# Reshaping a minibinder's interface with a restriction endonuclease

The target was a type II restriction endonuclease from Pseudomonas alkylphenolica, or possibly one domain of it.

Target sequence: MAWNPHQGAFRTGLLKRWEKKCALTGLKNPNLLVASHIQAWALADNHARLDTDNGLLLATHIDRLFDCGLISFGEDGQLLISDDLAAEEHKILGLDQYTLIPTLSEGNRRYLEKHRKRFSFS

Starting binder, 76 residues: NSSSDREDRRARAIALKIVKMLLNGEYKTMSKWVMKNQIEFIKRYAERAAKNGKNEEAAYLFKMYKRFKKILAKRQ

Backbone model:
């Protein structure tokens, strides 16, 4: 499939917004960074699909955890971990090292509220 | 308790956890990105505490912010 310029613009916007680093871990190797939609692409309208406020730049394993609802982020950017992720796996995945992502925009907060509701975070 | 009170208690708990981690020397194994984000949260909460009249807590947190900001600036 040919490169989609709208998805490229979304990734480019997130690279700028998150300073080319995973928002949570600071990983900077671009081969391991995903331009992640906060409100999932399939659930988002056309505006939200392209809205950089609807995005986080995440390391691949953090993206997987976020996308499947094993983690989310609170209103102050704090890392939230689902009870479905066993406590011993927190350490194995290195999640105990991290507390929060950078200061959120209002748009970030609105999209993250949807993510928390979708996956039943309080 | 109001939702504002719960939100403030959560933010306070995060700020104090961060201060504890930094005072225990955990910044030495943190990336600059992680450390930067933590100290900026301390600043944001300190500003909120000052606005809410919690002057001793705000002063303590601003002191911690300034201390670790200097340490961050000297890294790499």
């Amino acid at each position: 499939m040919a490169w989609n310029p709208h998805q490229g613009a979304f990734r480019t916007g997130l690279l700028k917004r998150w300073e080319k680093k995973c928002a949570l871990t600071g990983l900077k190797n671009p081969n391991l960074l995903v331009a992640s939609h906060i409100q999932a692409w399939a659930l988002a309208d056309n505006h939200a699909r392209l809205d950089t406020d609807n995005g986080l730049l995440l390391a691949t394993h953090i993206d997987r955890l976020f996308d499947c609802g094993l983690i989310s982020f609170g209103e102050d950017g704090q890392l939230l971990i689902s009870d479905d992720l066993a406590a011993e796996e927190h350490k194995i995945l290195g999640l105990d090292q991290y507390t929060l992502i950078p200061t959120l925009s209002e748009g970030n907060r609105r999209y993250l509220e949807k993510h928390r509701k979708r996956f039943s975070f309080s | 308790n109001s939702s504002s009170d719960r939100e403030d208690r959560r933010a306070r708990a995060i700020a104090l956890k961060i201060v504890k981690m930094l005072l225990n020397g955990e910044y030495k194994t943190m990336s600059k990105w992680v450390m930067k984000n933590q100290i900026e949260f301390i600043k944001r909460y300190a500003e909120r505490a000052a606005k809410n009249g919690k002057n001793e807590e705000a002063a303590y947190l601003f002191k911690m912010y300034k201390r670790f900001k200097k340490i961050l600036a000297k890294r790499q």

The site consisted largely of loops. Binder helix 1 ran past the target's acidic E75 and D76 and rested on its Q78 and T99. Helix 2 reached from target D76, across Y98 to T103, to the loop spanning E19 to G26. All structures and binding outcomes here came from computation rather than experiment.

Each mutant was built on the current lead, the best design so far, and compared with it. The starting binder held that role first.

## The contact faces of helices 1 and 2

The N37Y/Q38V mutant was predicted to bind far less avidly than the current lead. Binder N37 had rested against target P102, and binder Q38 had hydrogen-bonded to target T99. The mutant could not be placed reliably on the target. Valine's side chain cannot make that bond, and tyrosine needs more room than asparagine, so either mutation could have been responsible.

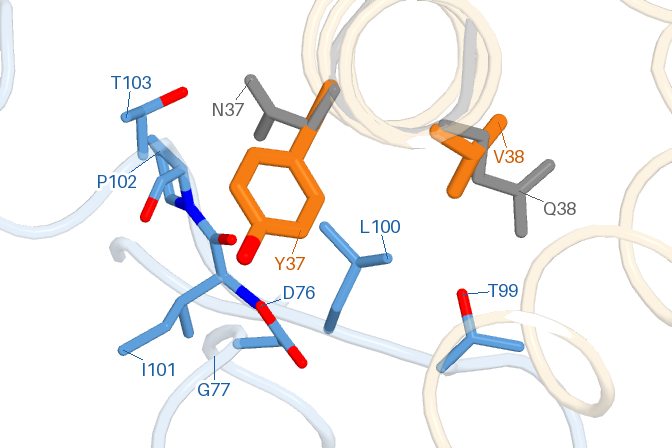
N37Y and Q38V overlaid on the lead's pose near target T99 and P102, with old side chains gray, new ones orange and target residues blue. Dashes in these pictures mark polar contacts in a single prediction; some don't hold up in repeat predictions, and the text doesn't count them.

With R10I and K36E, the binder's predicted hold loosened sharply, and its position became uncertain. Binder R10 had leaned on target Q78, while binder K36 had formed a salt bridge with target E19. Isoleucine lacks arginine's reach, and glutamate would have faced a like charge at E19.

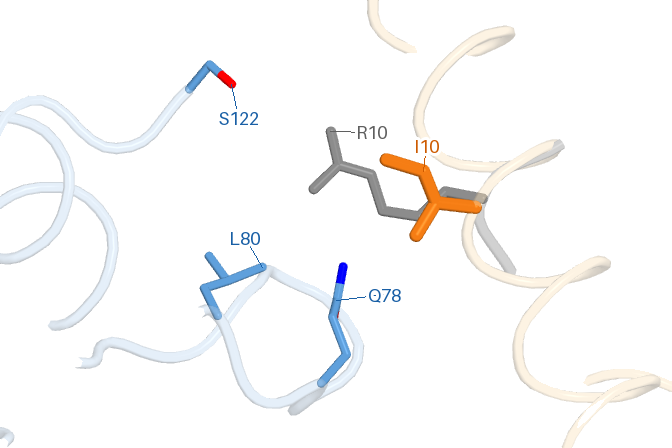
R10I overlaid on the lead's pose, beside target Q78, L80 and S122.

For K17H/F41I, the computed verdict was a severely impaired binder. Binder K17 had touched target T99, and the ring of binder F41 had covered target D76 and L100. No dependable complex emerged, perhaps because the shorter replacements could not span those gaps.

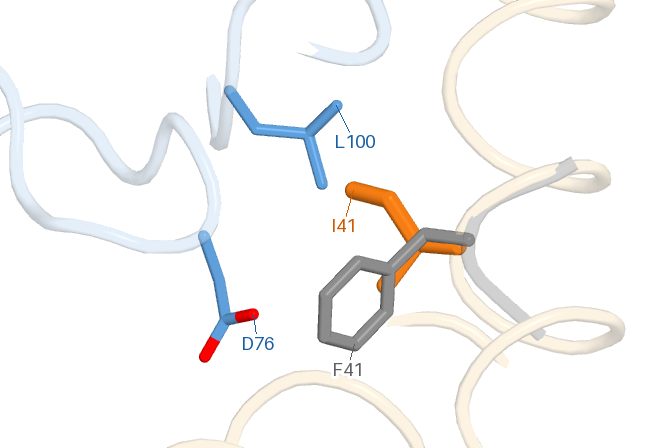
F41I overlaid on the lead's pose, beside target D76 and L100.

The E7A/R10H mutant was expected to bind less avidly than the current lead. Alanine removed a negative charge near target E75 and D76 but made no lasting contact, while histidine still met target Q78. Across the interface, binder W33 gained packing against target C22 but lost its contact with E19 and its hydrogen bonds to the C22 and A23 backbone. Those losses may have outweighed any relief from repulsion.

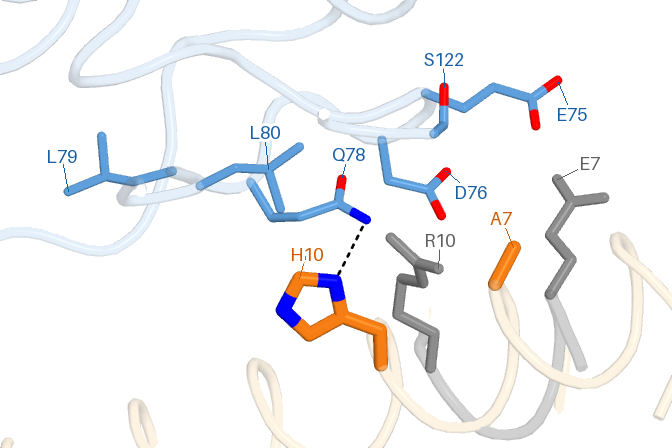
E7A and R10H near target E75, D76 and Q78.

With R10T and K17Q, the modelled grip weakened greatly, leaving no trustworthy binding arrangement. The original side chains had lain against target Q78 and T99, respectively. Both replacements were shorter and neutral, so lost reach or lost charge might have mattered.

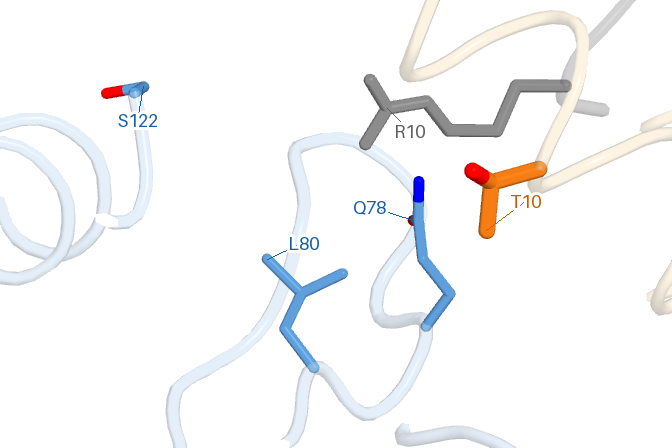
R10T beside target Q78, L80 and S122.

The prediction for I18T/Q38M was a much poorer binder, with no well-defined placement. Binder I18 had only grazed target T99 and L100, whereas binder Q38 had supplied the hydrogen bond to T99. Methionine, like valine earlier, lacks glutamine's amide, although the smaller, more polar threonine at 18 could also have contributed.

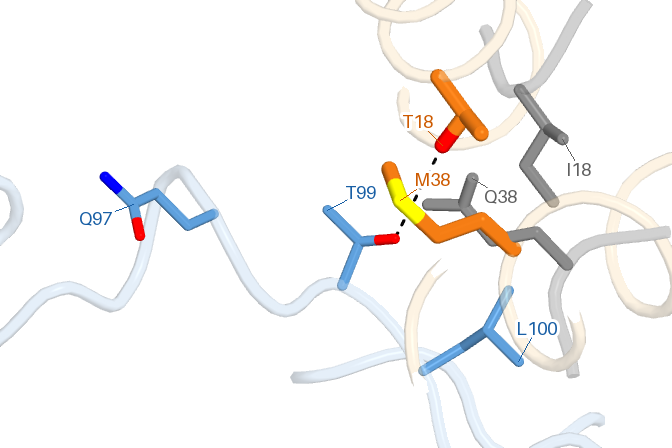
I18T and Q38M near target Q97, T99 and L100.

## The aromatic side chains of helix 2

The W33Y/N37L/F41Y mutant was predicted to bind far more weakly than the current lead. Binder W33 had nestled among target E19, K21, A23, G26 and P102, hydrogen-bonding to the C22 and A23 backbone. The mutations shrank that ring, removed an amide beside target P102 and added a hydroxyl near target D76 and L100. The new contacts were uncertain, and the three effects could not be separated.

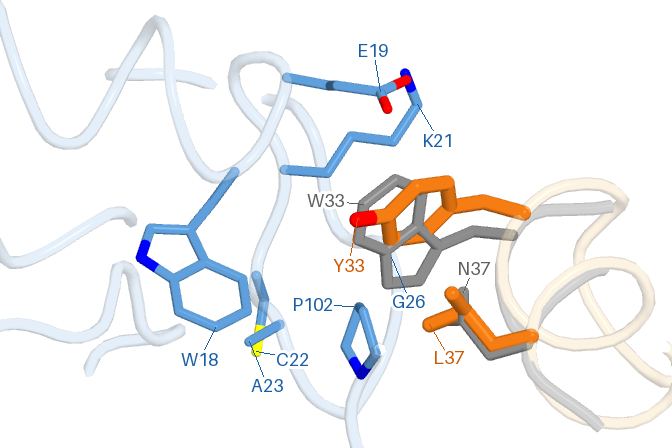
W33Y and N37L overlaid on the lead's pose, near target K21, A23 and P102.

With A11S and W33F, the predicted hold tightened, and this mutant became the current lead. Binder A11 had scarcely reached target D76, but serine's hydroxyl hydrogen-bonded to D76 and Q78. Phenylalanine sat against target K21, A23, T25 and G26, without tryptophan's backbone bonds.

Elsewhere, binder R6 met target S122, and binder E7 gained a hydrogen bond to the target's E75 backbone and a salt bridge with its R116. Binder V34 left target T25, and binder K36 lost its bridge to target E19. The new polar contacts along helix 1 plausibly outweighed these losses, though neither mutation was tested alone.

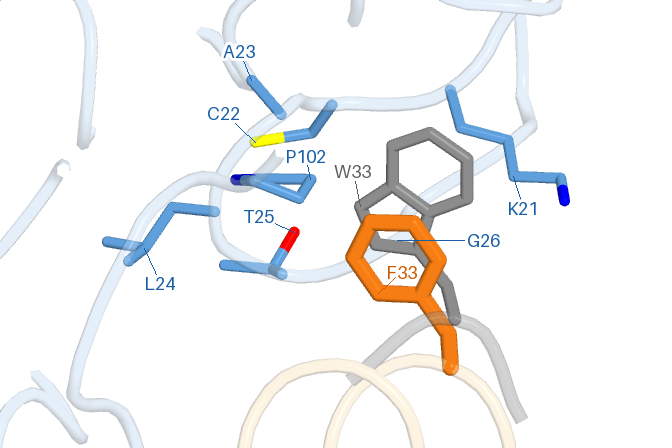
W33F beside target K21, A23, T25 and G26.

For S31G/F41Y, the computed verdict was a greatly impaired binder. Binder S31 had brushed target T25, whereas glycine made no lasting contact. Tyrosine at 41 kept target L100 but lost D76, and binder R6 and E7 lost contacts with target S122 and E75. The added hydroxyl may have fitted poorly, or glycine may have made the binder's loop too flexible.

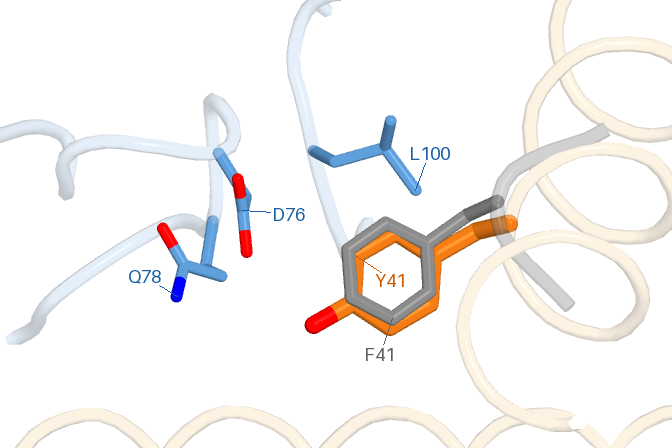
F41Y near target D76, Q78 and L100.

## The acidic loop and neighbouring surfaces

The E7R/F33Y mutant was expected to bind about as well as the current lead, and was not carried forward. Arginine exchanged the salt bridge with target R116 for bridges with E75 and D76, but approached the target's positive R109. Tyrosine added a hydrogen bond to the target's A23 backbone, while binder F41 slipped off target D76. Gains and losses may have cancelled.

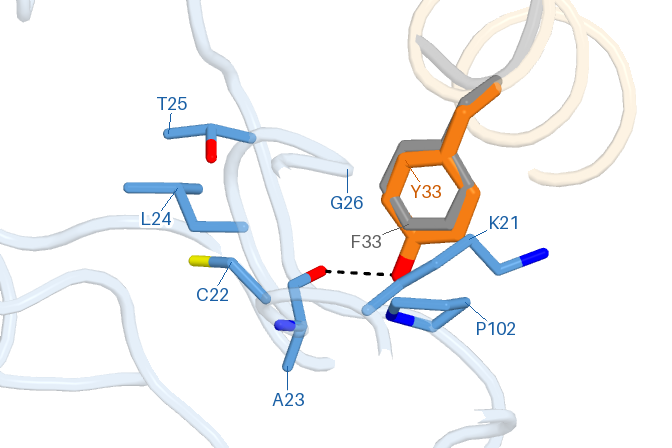
F33Y beside target K21, A23, T25 and G26.

With E7K and R48H, the modelled hold slackened drastically, and no reliable complex formed. The mutations removed the binder's salt-bridge partners for target R116 and D76, respectively. Because a positive charge at 7 had just been tolerated, suspicion fell on the shorter, mostly neutral histidine, although lysine need not behave like arginine.

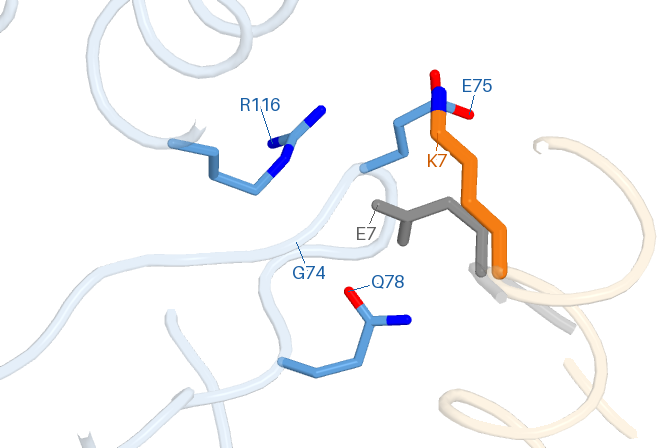
E7K overlaid on the lead's pose, near target E75, Q78 and R116.

The prediction for I14T/Q38K/F41L was a far weaker binder, whose placement was unresolved. Binder I14 had contacted target Q78, and threonine offered less nonpolar surface. Lysine put a charge where an amide had bonded to target T99, and leucine removed the flat ring over target D76 and L100. Any of these could have hurt.

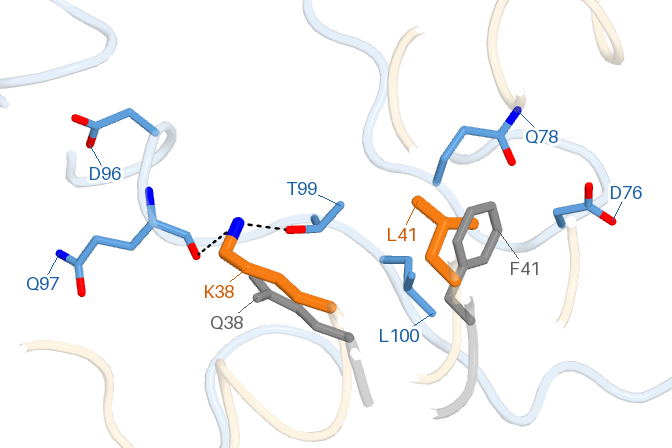
Q38K and F41L near target D76, T99 and L100.

The R6P/K17V/V34I mutant was predicted to bind much less avidly than the current lead. The original residues had touched target S122, T99 and Y98, respectively, but their replacements could not be located with confidence. Proline and valine both favor helices less than the residues they replaced, and isoleucine's extra bulk may have crowded target Y98.

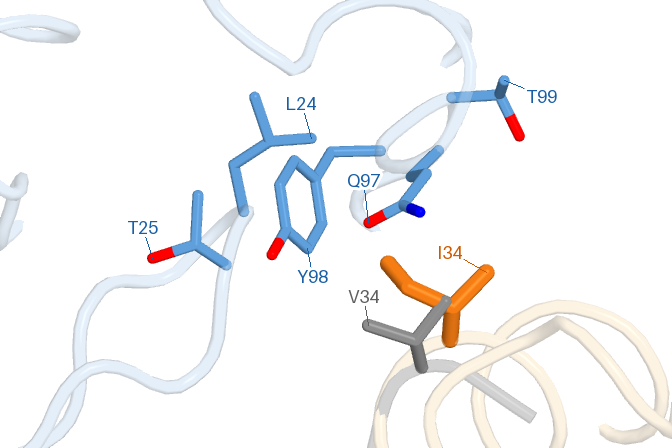
V34I near target T25 and Y98.

With E7R and I14L, the computed hold strengthened, making this the current lead. Arginine gave up glutamate's bonds to target E75 and R116 and formed a salt bridge with D76, though it again lay near R109. Leucine kept isoleucine's contact with target Q78 and also reached T99 and L100. Binder R10 traded a hydrogen bond to the target's F121 backbone for a bridge with its E75, and binder M21 took over from K17 against target T99.

Since E7R had brought no net gain alongside F33Y, leucine's broader packing was an attractive explanation, but it was never isolated.

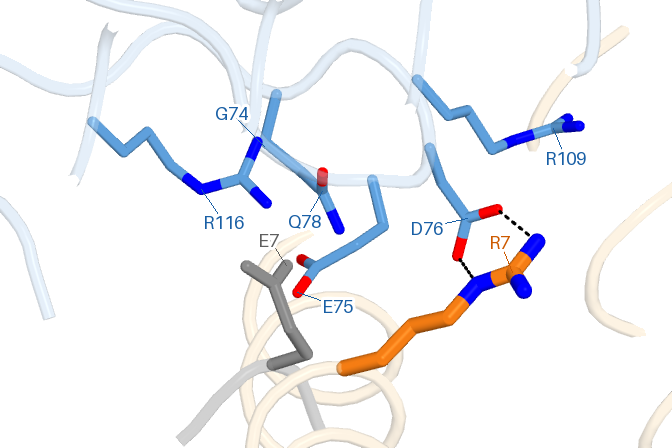
E7R among target E75, D76, R109 and R116.

## Positions off the interface, and the target loop around A23

For D5E/N55K, the computed verdict was a roughly equivalent binder, so the lead stood. Neither position, in binder helices 1 and 3, made a persistent target contact before or after, which probably explained the indifference.

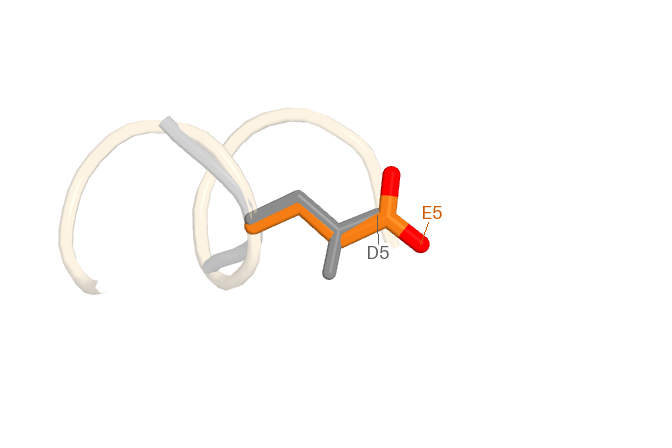
D5E on the binder, with no target residue close enough to draw.

The L16E/F33W/I39V mutant was expected to bind more avidly than the current lead, and replaced it. Restored tryptophan left target T25 but regained E19, P102 and the hydrogen bonds to the C22 and A23 backbone. Binder K17, N37 and R44 gained packing against target T99, L100 and T103, respectively, while binder S11 lost its bond to target Q78. The larger ring may have filled this loop better. Binder positions 16 and 39 had no steady contact with the target, but could have helped through the fold.

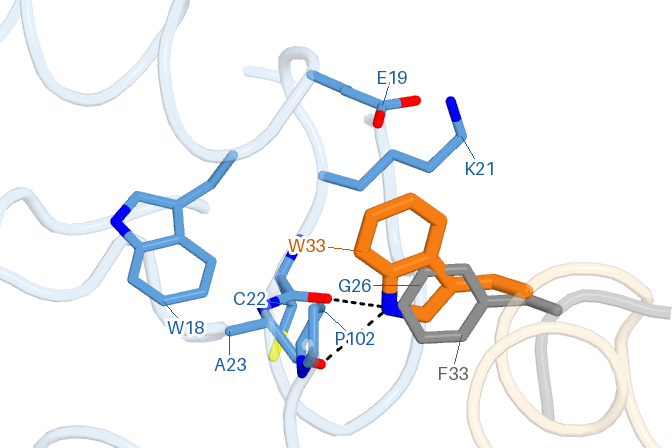
F33W among target E19, C22, A23 and P102.

With L23K and W33Y, the predicted hold was essentially unchanged, and the lead was retained. Binder position 23 stayed off the interface. Tyrosine kept the backbone bond to target A23 and picked up T25, but lost E19, C22 and P102. Binder S11 recovered its bond to target Q78 as binder R44 let go of target T103. In this setting, a smaller aromatic ring apparently sufficed.

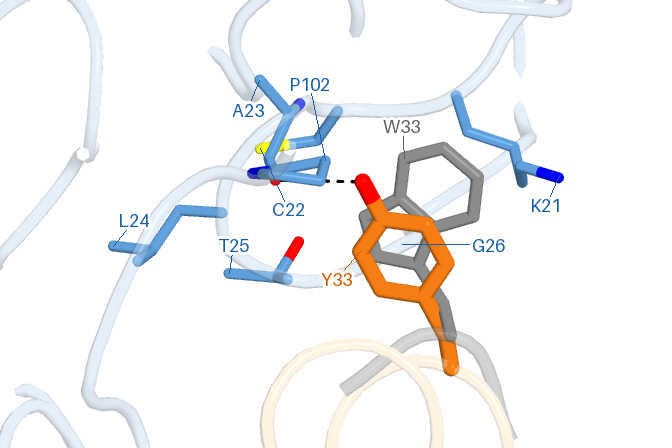
W33Y beside target K21, A23, T25 and G26.

## The interface as a whole

The best design came from the L16E/F33W/I39V mutant. It differed from the start by E7R, A11S, I14L, L16E and I39V, and was predicted to bind far better, in a confidently modelled complex.

Final sequence: NSSSDRRDRRSRALAEKIVKMLLNGEYKTMSKWVMKNQVEFIKRYAERAAKNGKNEEAAYLFKMYKRFKKILAKRQ

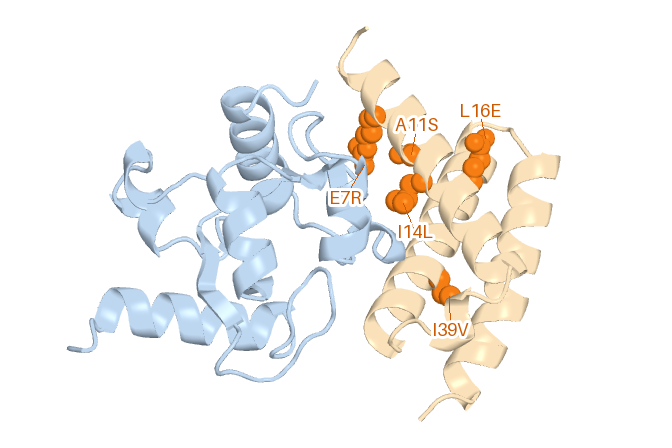
The final complex, with the target pale blue, the binder pale orange and side chains that differ from the start as orange spheres.

On binder helix 1, the predictions favored positive charges and hydrogen-bond donors facing target E75 and D76, supplied by R7, R10 and the small S11. Further along, they favored nonpolar packing, with binder L14 spanning target Q78, T99 and L100, and binder I18 and M21 against T99.

On helix 2, they favored an aromatic ring at 33 against the target's A23 loop. Tryptophan reached most widely, although phenylalanine and tyrosine were accommodated. Every lead also kept binder V34 against target Y98, N37 beside target P102, the Q38 amide for target T99, the F41 ring over target D76 and L100, and the R48 charge for target D76.

The predictions argued against proline in helix 1 and against replacing binder R10, K17, N37, Q38, F41 or R48. Every mutant that did so fared worse, but each carried other mutations too, so these cautions applied more firmly to the combinations than to any single residue.